# Shaping a minibinder against a PepSY-like domain

The binder covers a surface of beta strands and adjoining loops, rich in glutamate and aspartate, with small polar residues and several lysines among them. It belongs to a putative beta-lactamase-inhibitor-like PepSY-like domain-containing protein from Cytophagales.

Target sequence: MKRQLFTSLVGMLTLATVSFAQTGSVPAAAKSTFAKLYPSATGPKWDGEDGGYEASFKDKGKTMSLLFDAKGQLKETETDIAVLELPAAVRDYVAKQMPGKKIKEAAIIVDAAGVKKYEAEVGGKDLMFSVDGKLIK

Starting 83-residue binder: MRRLLKKVRQLARALASLYRDRGGEVEEDDDVYEKMSPAQNFARVRRKVEFYERALAGSSVAGRVAEIRATFEALERRFRASQ

Modelled complex:
Amino acid sequence: MKRQLFTSLVGMLTLATVSFAQTGSVPAAAKSTFAKLYPSATGPKWDGEDGGYEASFKDKGKTMSLLFDAKGQLKETETDIAVLELPAAVRDYVAKQMPGKKIKEAAIIVDAAGVKKYEAEVGGKDLMFSVDGKLIK
Amino acid sequence: MRRLLKKVRQLARALASLYRDRGGEVEEDDDVYEKMSPAQNFARVRRKVEFYERALAGSSVAGRVAEIRATFEALERRFRASQ
Repeated sequence: MKRQLFTSLVGMLTLATVSFAQTGSVPAAAKSTFAKLYPSATGPKWDGEDGGYEASFKDKGKTMSLLFDAKGQLKETETDIAVLELPAAVRDYVAKQMPGKKIKEAAIIVDAAGVKKYEAEVGGKDLMFSVDGKLIK
Repeated sequence: MRRLLKKVRQLARALASLYRDRGGEVEEDDDVYEKMSPAQNFARVRRKVEFYERALAGSSVAGRVAEIRATFEALERRFRASQ
């Protein structure tokens, strides 16, 4: 042995080195779920993440991540998108309510219940929108 | 690591936004992070935090800047613990 992999409720925090002792601690359920959902994606990078695990990868040209809890259950899917891929209602909201500000990054967020939302970063803050373009937060 | 680096870059942009809102000049440099290691990302954002903390000292947003610095330092500790 010996370098023991850290496995605890809290000790699942990231080890961002080239080593992924983290891979040895990633629950089989998380690996199985990833493989089931993205069978064509190869070489996901696994990292510990605040009480859980993150798989980072590309699928069909889109940069994505899956966030799993400590038990390996999927909690969130994030897909990076171009700003122009946001619904027009979202882009219009920012243009009207935040004149002179630009959307710097955009993403689709799907939670564990399958609820889809749009994320737009403005001024270093994430704004969340429903699929019909209404601000949530 | 991806989300950690995304968050730390967002903090730098939040500071830049506060500075720009007060008439400060901000140079776009978001594309440089893409070629940087994680350590280089954190080092660059630390320099920005230090710059903006000085530039906004005594202003009405100094409290917000202090909160952002505290959040950055927490992310930096998580990064160092992961090395």

All structures and binding outcomes here are computed predictions, not laboratory measurements. Each trial mutates the template, meaning the best binder so far, and is compared with it.

## Trial 1

Q: Binder Lys6, in helix 1, forms salt bridges with target Glu78 and Glu119, while Arg78, in helix 3, pairs with target Asp50. What do Lys6Glu and Arg78Tyr do?

A: Predicted binding is much weaker, with no reliable pose. Glu6 probably repels the acids that lysine attracted, though either mutation could contribute.

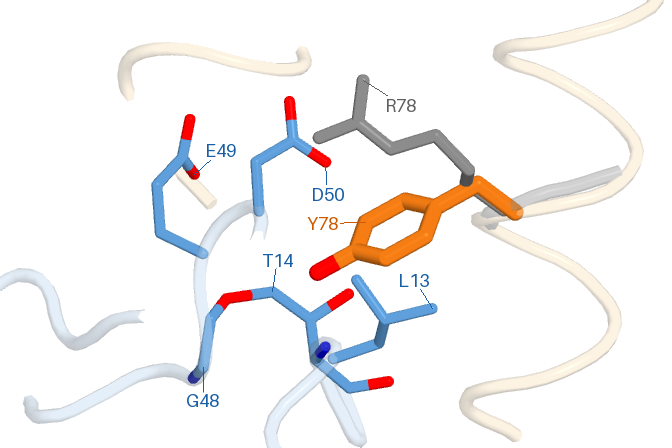
Arg78Tyr is overlaid on the template pose near target Glu49 and Asp50, with the old side chain gray, the new orange and target residues blue. Each close-up shows one of several predicted models, with close polar atoms joined by dashes; the text counts only contacts that most of the models share.

## Trial 2

Q: Binder Arg2, in helix 1, rests against target Ser56, Thr63 and Ser65 and bridges to Glu78 and Asp80. What if Arg2Asn accompanies Lys6His, replacing the partner of target Glu78 and Glu119?

A: The pair gives far weaker predicted binding, and the binder cannot be placed confidently. Shorter, largely neutral side chains presumably sacrifice both sets of salt bridges.

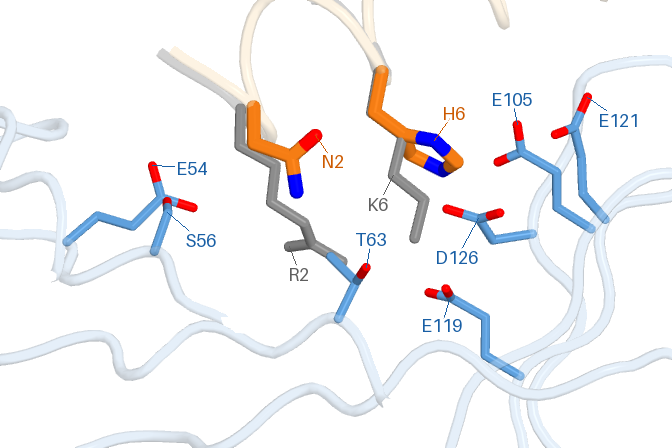
Arg2Asn and Lys6His are overlaid on the template pose near target Ser56, Thr63 and Glu119.

## Trial 3

Q: In helix 1, binder Arg3 touches target Glu54 and pairs with Glu76 and Glu78; binder Ser17 hydrogen-bonds to target Lys101. How do Arg3Met and Ser17Asp fare?

A: Predicted binding is about the same, so the template stays. Met3 lies against target Glu54 and Ser65, and Asp17 forms a salt bridge with target Lys101. These contacts may offset those lost.

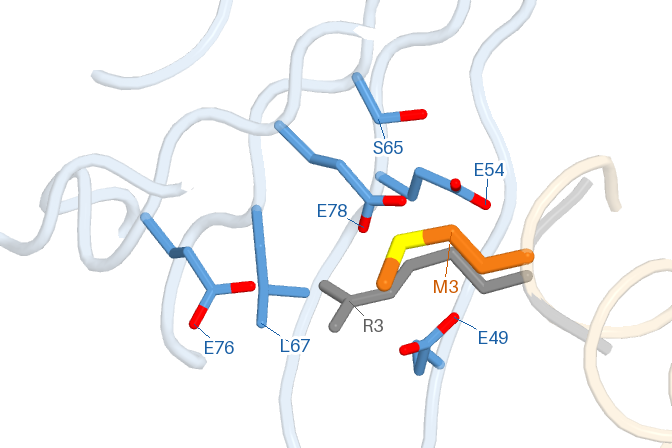
Arg3Met is shown with target Glu54, Ser65, Glu76 and Glu78.

## Trial 4

Q: Binder Arg2 hydrogen-bonds to target Ser65 besides pairing with Glu78 and Asp80. What follows from Arg2Tyr?

A: Predicted binding is stronger, and Tyr2 enters the template. It packs against target Thr63, Ser65, Glu78 and Asp80, hydrogen-bonds to both acids, and makes backbone hydrogen bonds with Glu54 and Ser56. The ring likely supplies a broad packing surface while its hydroxyl suits the acids. Elsewhere, binder Arg9 gains a salt bridge to target Glu105, and binder Ser17 loses its hydrogen bond.

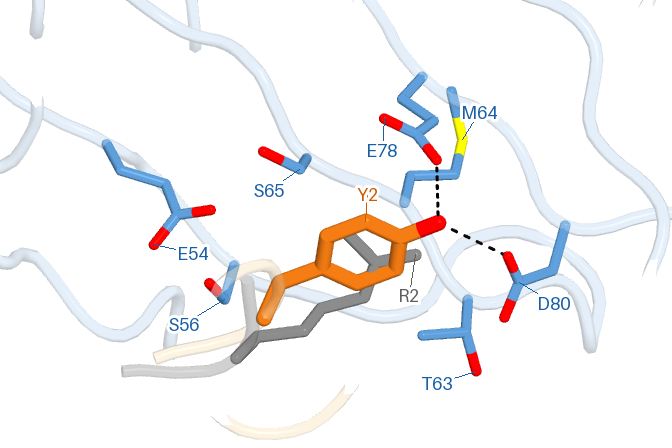
Arg2Tyr appears among target Thr63, Ser65, Glu78 and Asp80.

## Trial 5

Q: Binder Arg13, in helix 1, lies against target Lys104 and forms salt bridges with Glu105 and Glu121. What does Arg13His do?

A: It makes predicted binding much stronger and is carried forward. His13 packs against all three residues and hydrogen-bonds to target Glu121, while binder Glu28 gains a salt bridge to target Lys102. A compact, mostly neutral ring may suit this mixed-charge patch better than arginine beside a lysine.

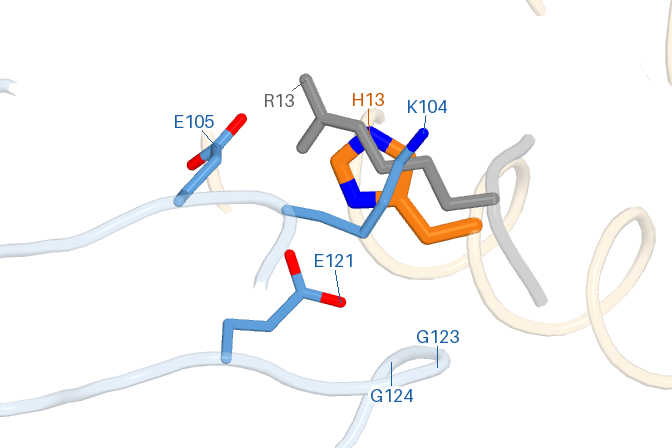
Arg13His is shown beside target Lys104, Glu105 and Glu121.

## Trial 6

Q: Binder loop residue Asp30 pairs with target Lys104, whereas binder Ser82, in helix 3, has no lasting contact. What happens with Asp30Ser and Ser82Asp?

A: Modelled binding becomes far weaker, and no dependable pose emerges. Losing the loop's salt bridge is a plausible cause, but so is adding negative charge near an acidic target.

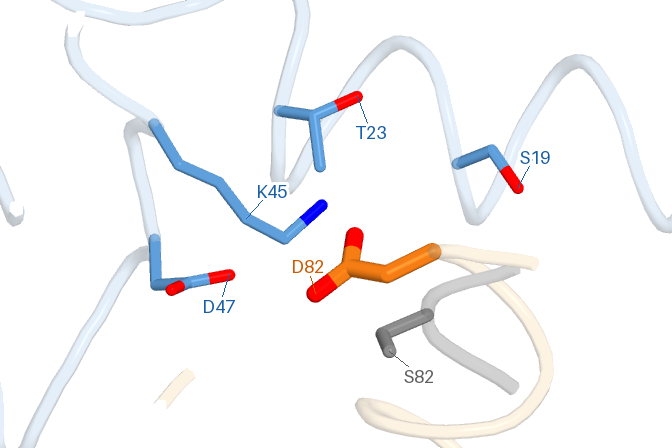
Ser82Asp is drawn with target Ser19, Thr23, Lys45 and Asp47.

## Trial 7

Q: Along helix 1, binder Lys7 pairs with target Glu49, and binder Ala14 just grazes target Gly123 and Gly124. How do Lys7Leu and Ala14Tyr compare with the template?

A: Binding is predicted to be much weaker, with the placement uncertain. Leucine cannot keep the salt bridge, and tyrosine may crowd the glycine loop; their effects cannot be separated.

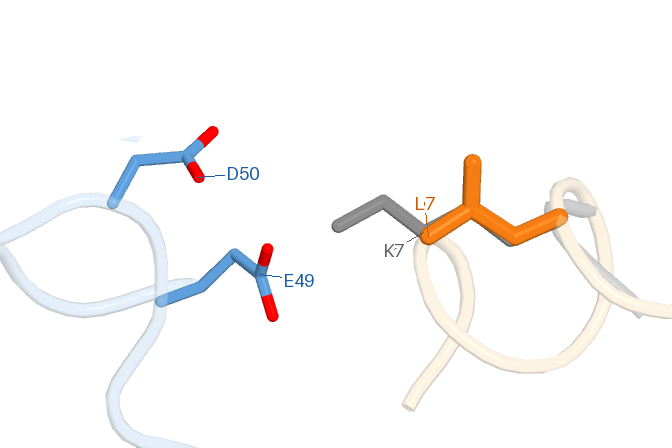
Lys7Leu is overlaid on the template pose near target Glu49 and Asp50.

## Trial 8

Q: Binder Arg9 reaches from helix 1 to pair with target Glu105. What is the effect of Arg9Gly?

A: Far weaker predicted binding results, without a trustworthy pose. Glycine removes the charged side chain and probably also loosens the helix.

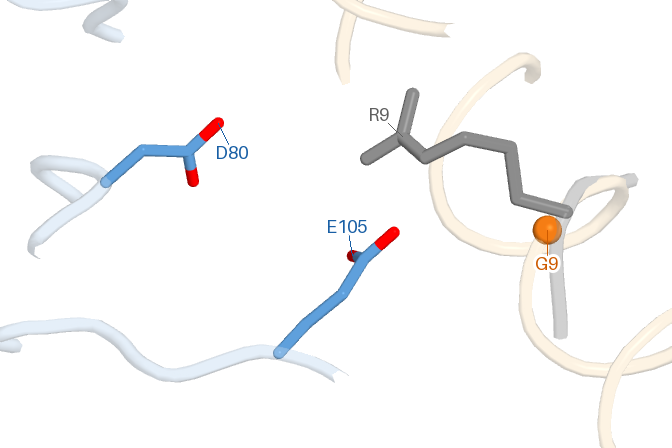
Arg9Gly is overlaid on the template pose near target Asp80 and Glu105.

## Trial 9

Q: Binder Tyr2 hydrogen-bonds to target Glu78 and Asp80, and binder loop residue Glu28 bridges to target Lys102 and Lys104. What about Tyr2Trp with Glu28Gln?

A: Predicted binding is much weaker, and the binding arrangement is unresolved. Tryptophan is bulkier and lacks the hydroxyl, while glutamine lacks the charge; either could be responsible.

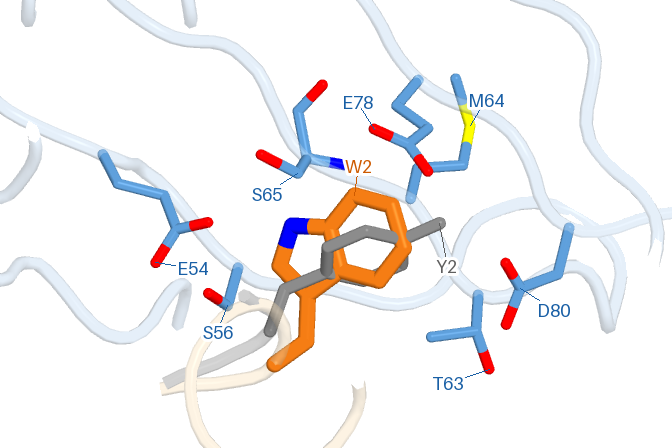
Tyr2Trp is overlaid on the template pose among target Thr63, Ser65, Glu78 and Asp80.

## Trial 10

Q: Binder Lys6 pairs with target Glu78 and Glu119. What does Lys6Asn do alone?

A: This single mutation leaves predicted binding far weaker, with no reliable placement. Together with the glutamate and histidine variants, it suggests that these acids need a long, positive partner.

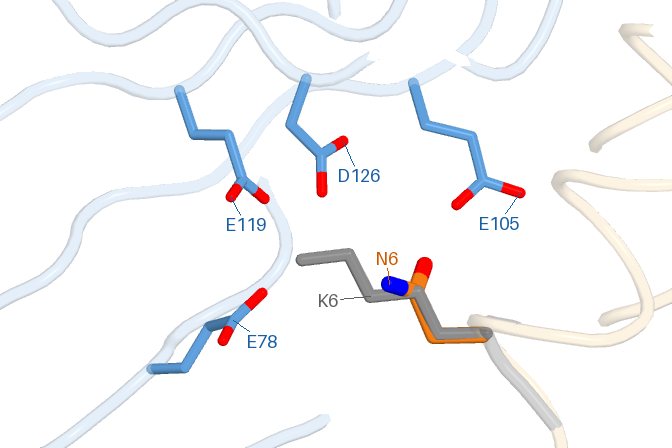
Lys6Asn is overlaid on the template pose near target Glu78 and Glu119.

## Trial 11

Q: Met1, at the binder's tip, touches target Lys45 and makes backbone hydrogen bonds with Asp47, Glu54 and Ser56. How does Met1Arg fare?

A: Computed binding is much weaker, and the pose is uncertain. Repulsion from target Lys45 may dislodge the tip and its backbone bonds.

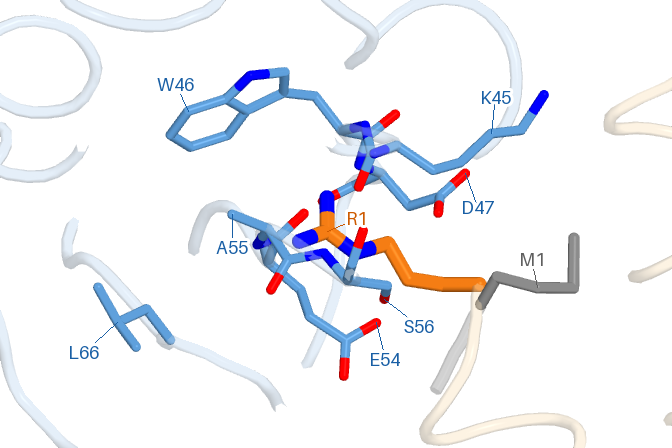
Met1Arg is overlaid on the template pose near target Lys45, Asp47, Glu54 and Ser56.

## Trial 12

Q: Binder Arg3 now touches target Glu49 and forms salt bridges with Glu54 and Glu76. What comes of Arg3Glu?

A: The charge reversal gives far weaker predicted binding and no convincing pose. Since methionine was tolerated alongside Ser17Asp, repulsion seems a likelier explanation than lost salt bridges alone.

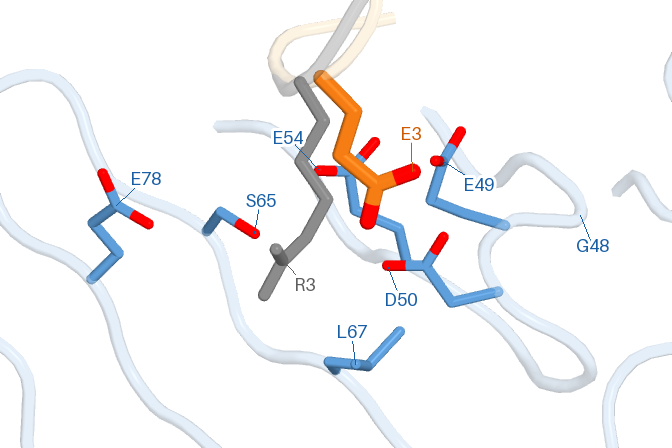
Arg3Glu is overlaid on the template pose near target Glu49, Glu54 and Glu78.

## Trial 13

Q: Binder Ala16, in helix 1, has no persistent contact, and binder loop residue Glu34 only brushes target Lys58. What do Ala16Glu and Glu34Lys bring?

A: Predicted binding is stronger, and both join the template. Lys34 forms a salt bridge with target Asp80, and binder Arg3 gains a hydrogen bond to target Ser65; Glu16 finds no regular partner. Replacing an acid near target Asp80 may help, but neither mutation is tested alone.

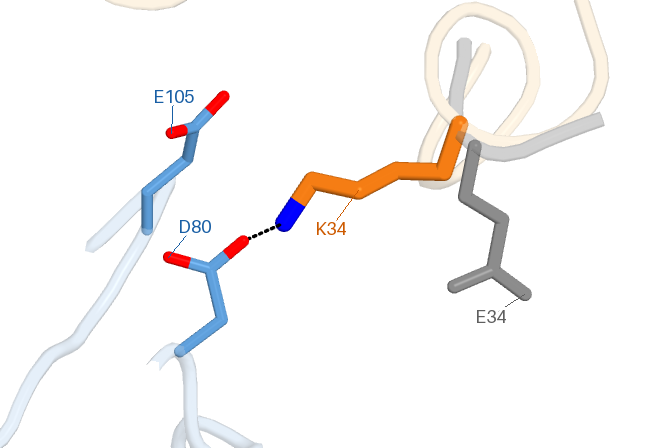
Glu34Lys is shown with target Asp80 and Glu105.

## Trial 14

Q: With binder Lys34 paired to target Asp80, what does Lys34Thr do?

A: Predicted binding is essentially unchanged, and the template keeps lysine. Thr34 makes no lasting contact, so the salt bridge seems dispensable. The preceding gain might reflect removing Glu34 or adding Glu16; the contacts do not settle it.

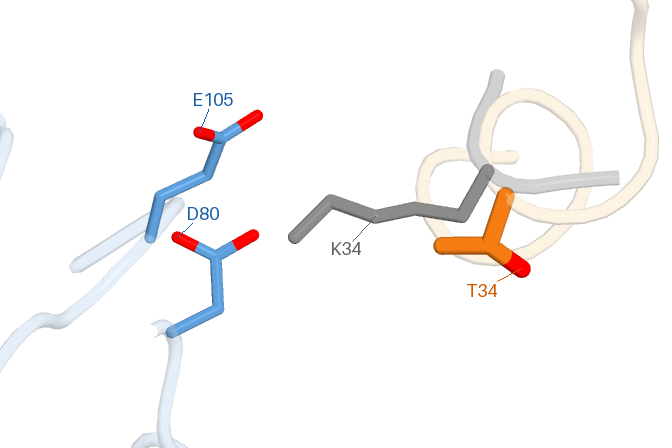
Lys34Thr appears with target Asp80 and Glu105.

## Trial 15

Q: Binder Arg9 pairs with target Glu105, while its helix neighbour Gln10 touches target Glu121 and Gly124 and hydrogen-bonds to Asp126. What happens with Arg9Asn and Gln10Arg?

A: Predicted binding is weaker. Asn9 hydrogen-bonds to target Glu105, and Arg10 bridges to target Glu105, Glu119, Glu121 and Asp126, while binder Arg3 loses its bond to target Ser65. The added salt bridges may not repay the loss of Arg9 or the cost of stripping water from charged groups.

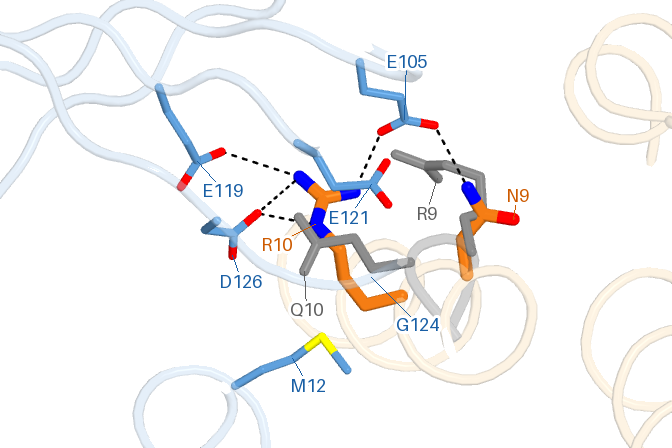
Arg9Asn and Gln10Arg are shown with target Glu105, Glu119, Glu121 and Asp126.

## Trial 16

Q: Binder Met1 rests on target Lys45, and binder His13 contacts target Lys104, Glu105, Glu121 and Gly123. How do Met1Asp and His13Arg fare?

A: Binding is modelled as much weaker, with no dependable pose. Restoring arginine undoes a large predicted gain, and Asp1 may additionally repel target Asp47 and Glu54.

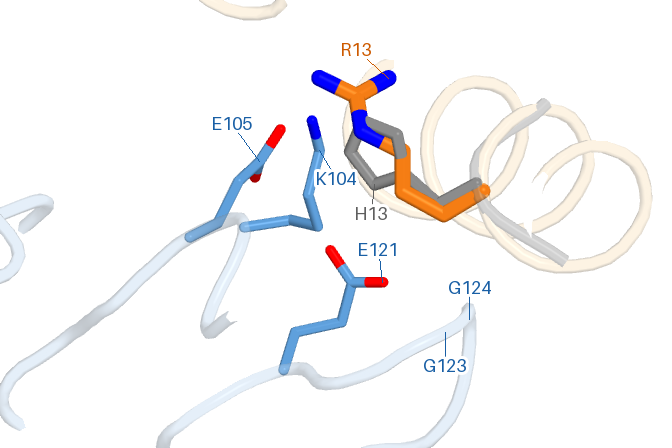
His13Arg is overlaid on the template pose near target Lys104, Glu105 and Glu121.

## Trial 17

Q: Binder Arg9 holds its salt bridge to target Glu105. What does Arg9Val change?

A: Predicted binding is weaker. Val9 has no stable partner, and binder Tyr2, Arg3 and His13 lose contacts with target Met64, Ser65 and Glu105, respectively. The salt bridge probably helps seat the helix; glycine's larger penalty, on an earlier template, may reflect added flexibility.

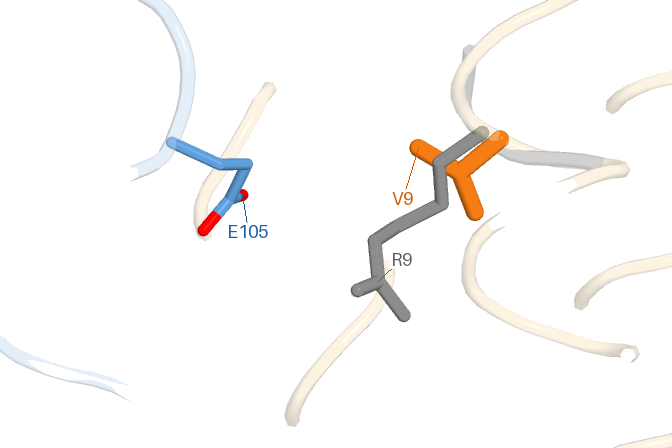
Arg9Val is shown with target Glu105.

## What this target wants

The best design overall comes from trial 13 and carries Arg2Tyr, Arg13His, Ala16Glu and Glu34Lys. Its interface is confidently modelled, and its predicted binding is much stronger than the starting binder's.

Final sequence: MYRLLKKVRQLAHALESLYRDRGGEVEEDDDVYKKMSPAQNFARVRRKVEFYERALAGSSVAGRVAEIRATFEALERRFRASQ

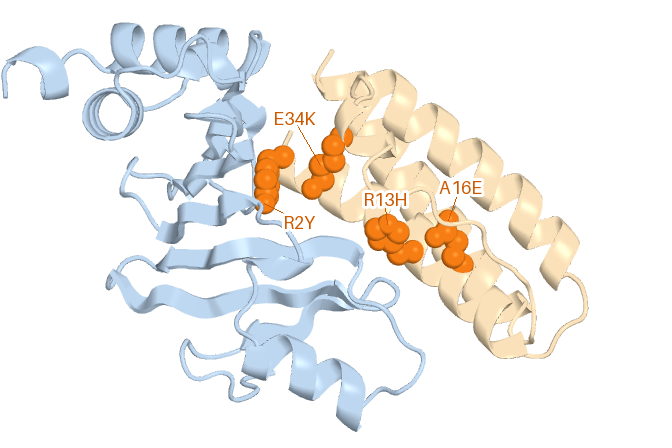
The final complex shows the target in pale blue and the binder in pale orange, with side chains that differ from the start as orange spheres.

The predictions favor an interface carried by the binder's tip and first helix. They prefer methionine at position 1, tyrosine at 2 for combined packing and hydrogen bonding, and compact histidine at 13. Long, positive side chains at 6 and 9 suit the target's acids. Arginine also suits position 3, although methionine may serve.

Evidence from paired mutations is less direct, but supports keeping binder Lys7, Gln10 and a small residue at 14, with loop acids at 28 and 30 facing the target's lysines. Position 34 accepts lysine or threonine.

The predictions argue against charge at position 1, acids at 3 or 6, and glycine at 9. They also discourage adding arginine simply because the surface is acidic: at positions 2 and 13, a polar ring gives stronger predicted binding.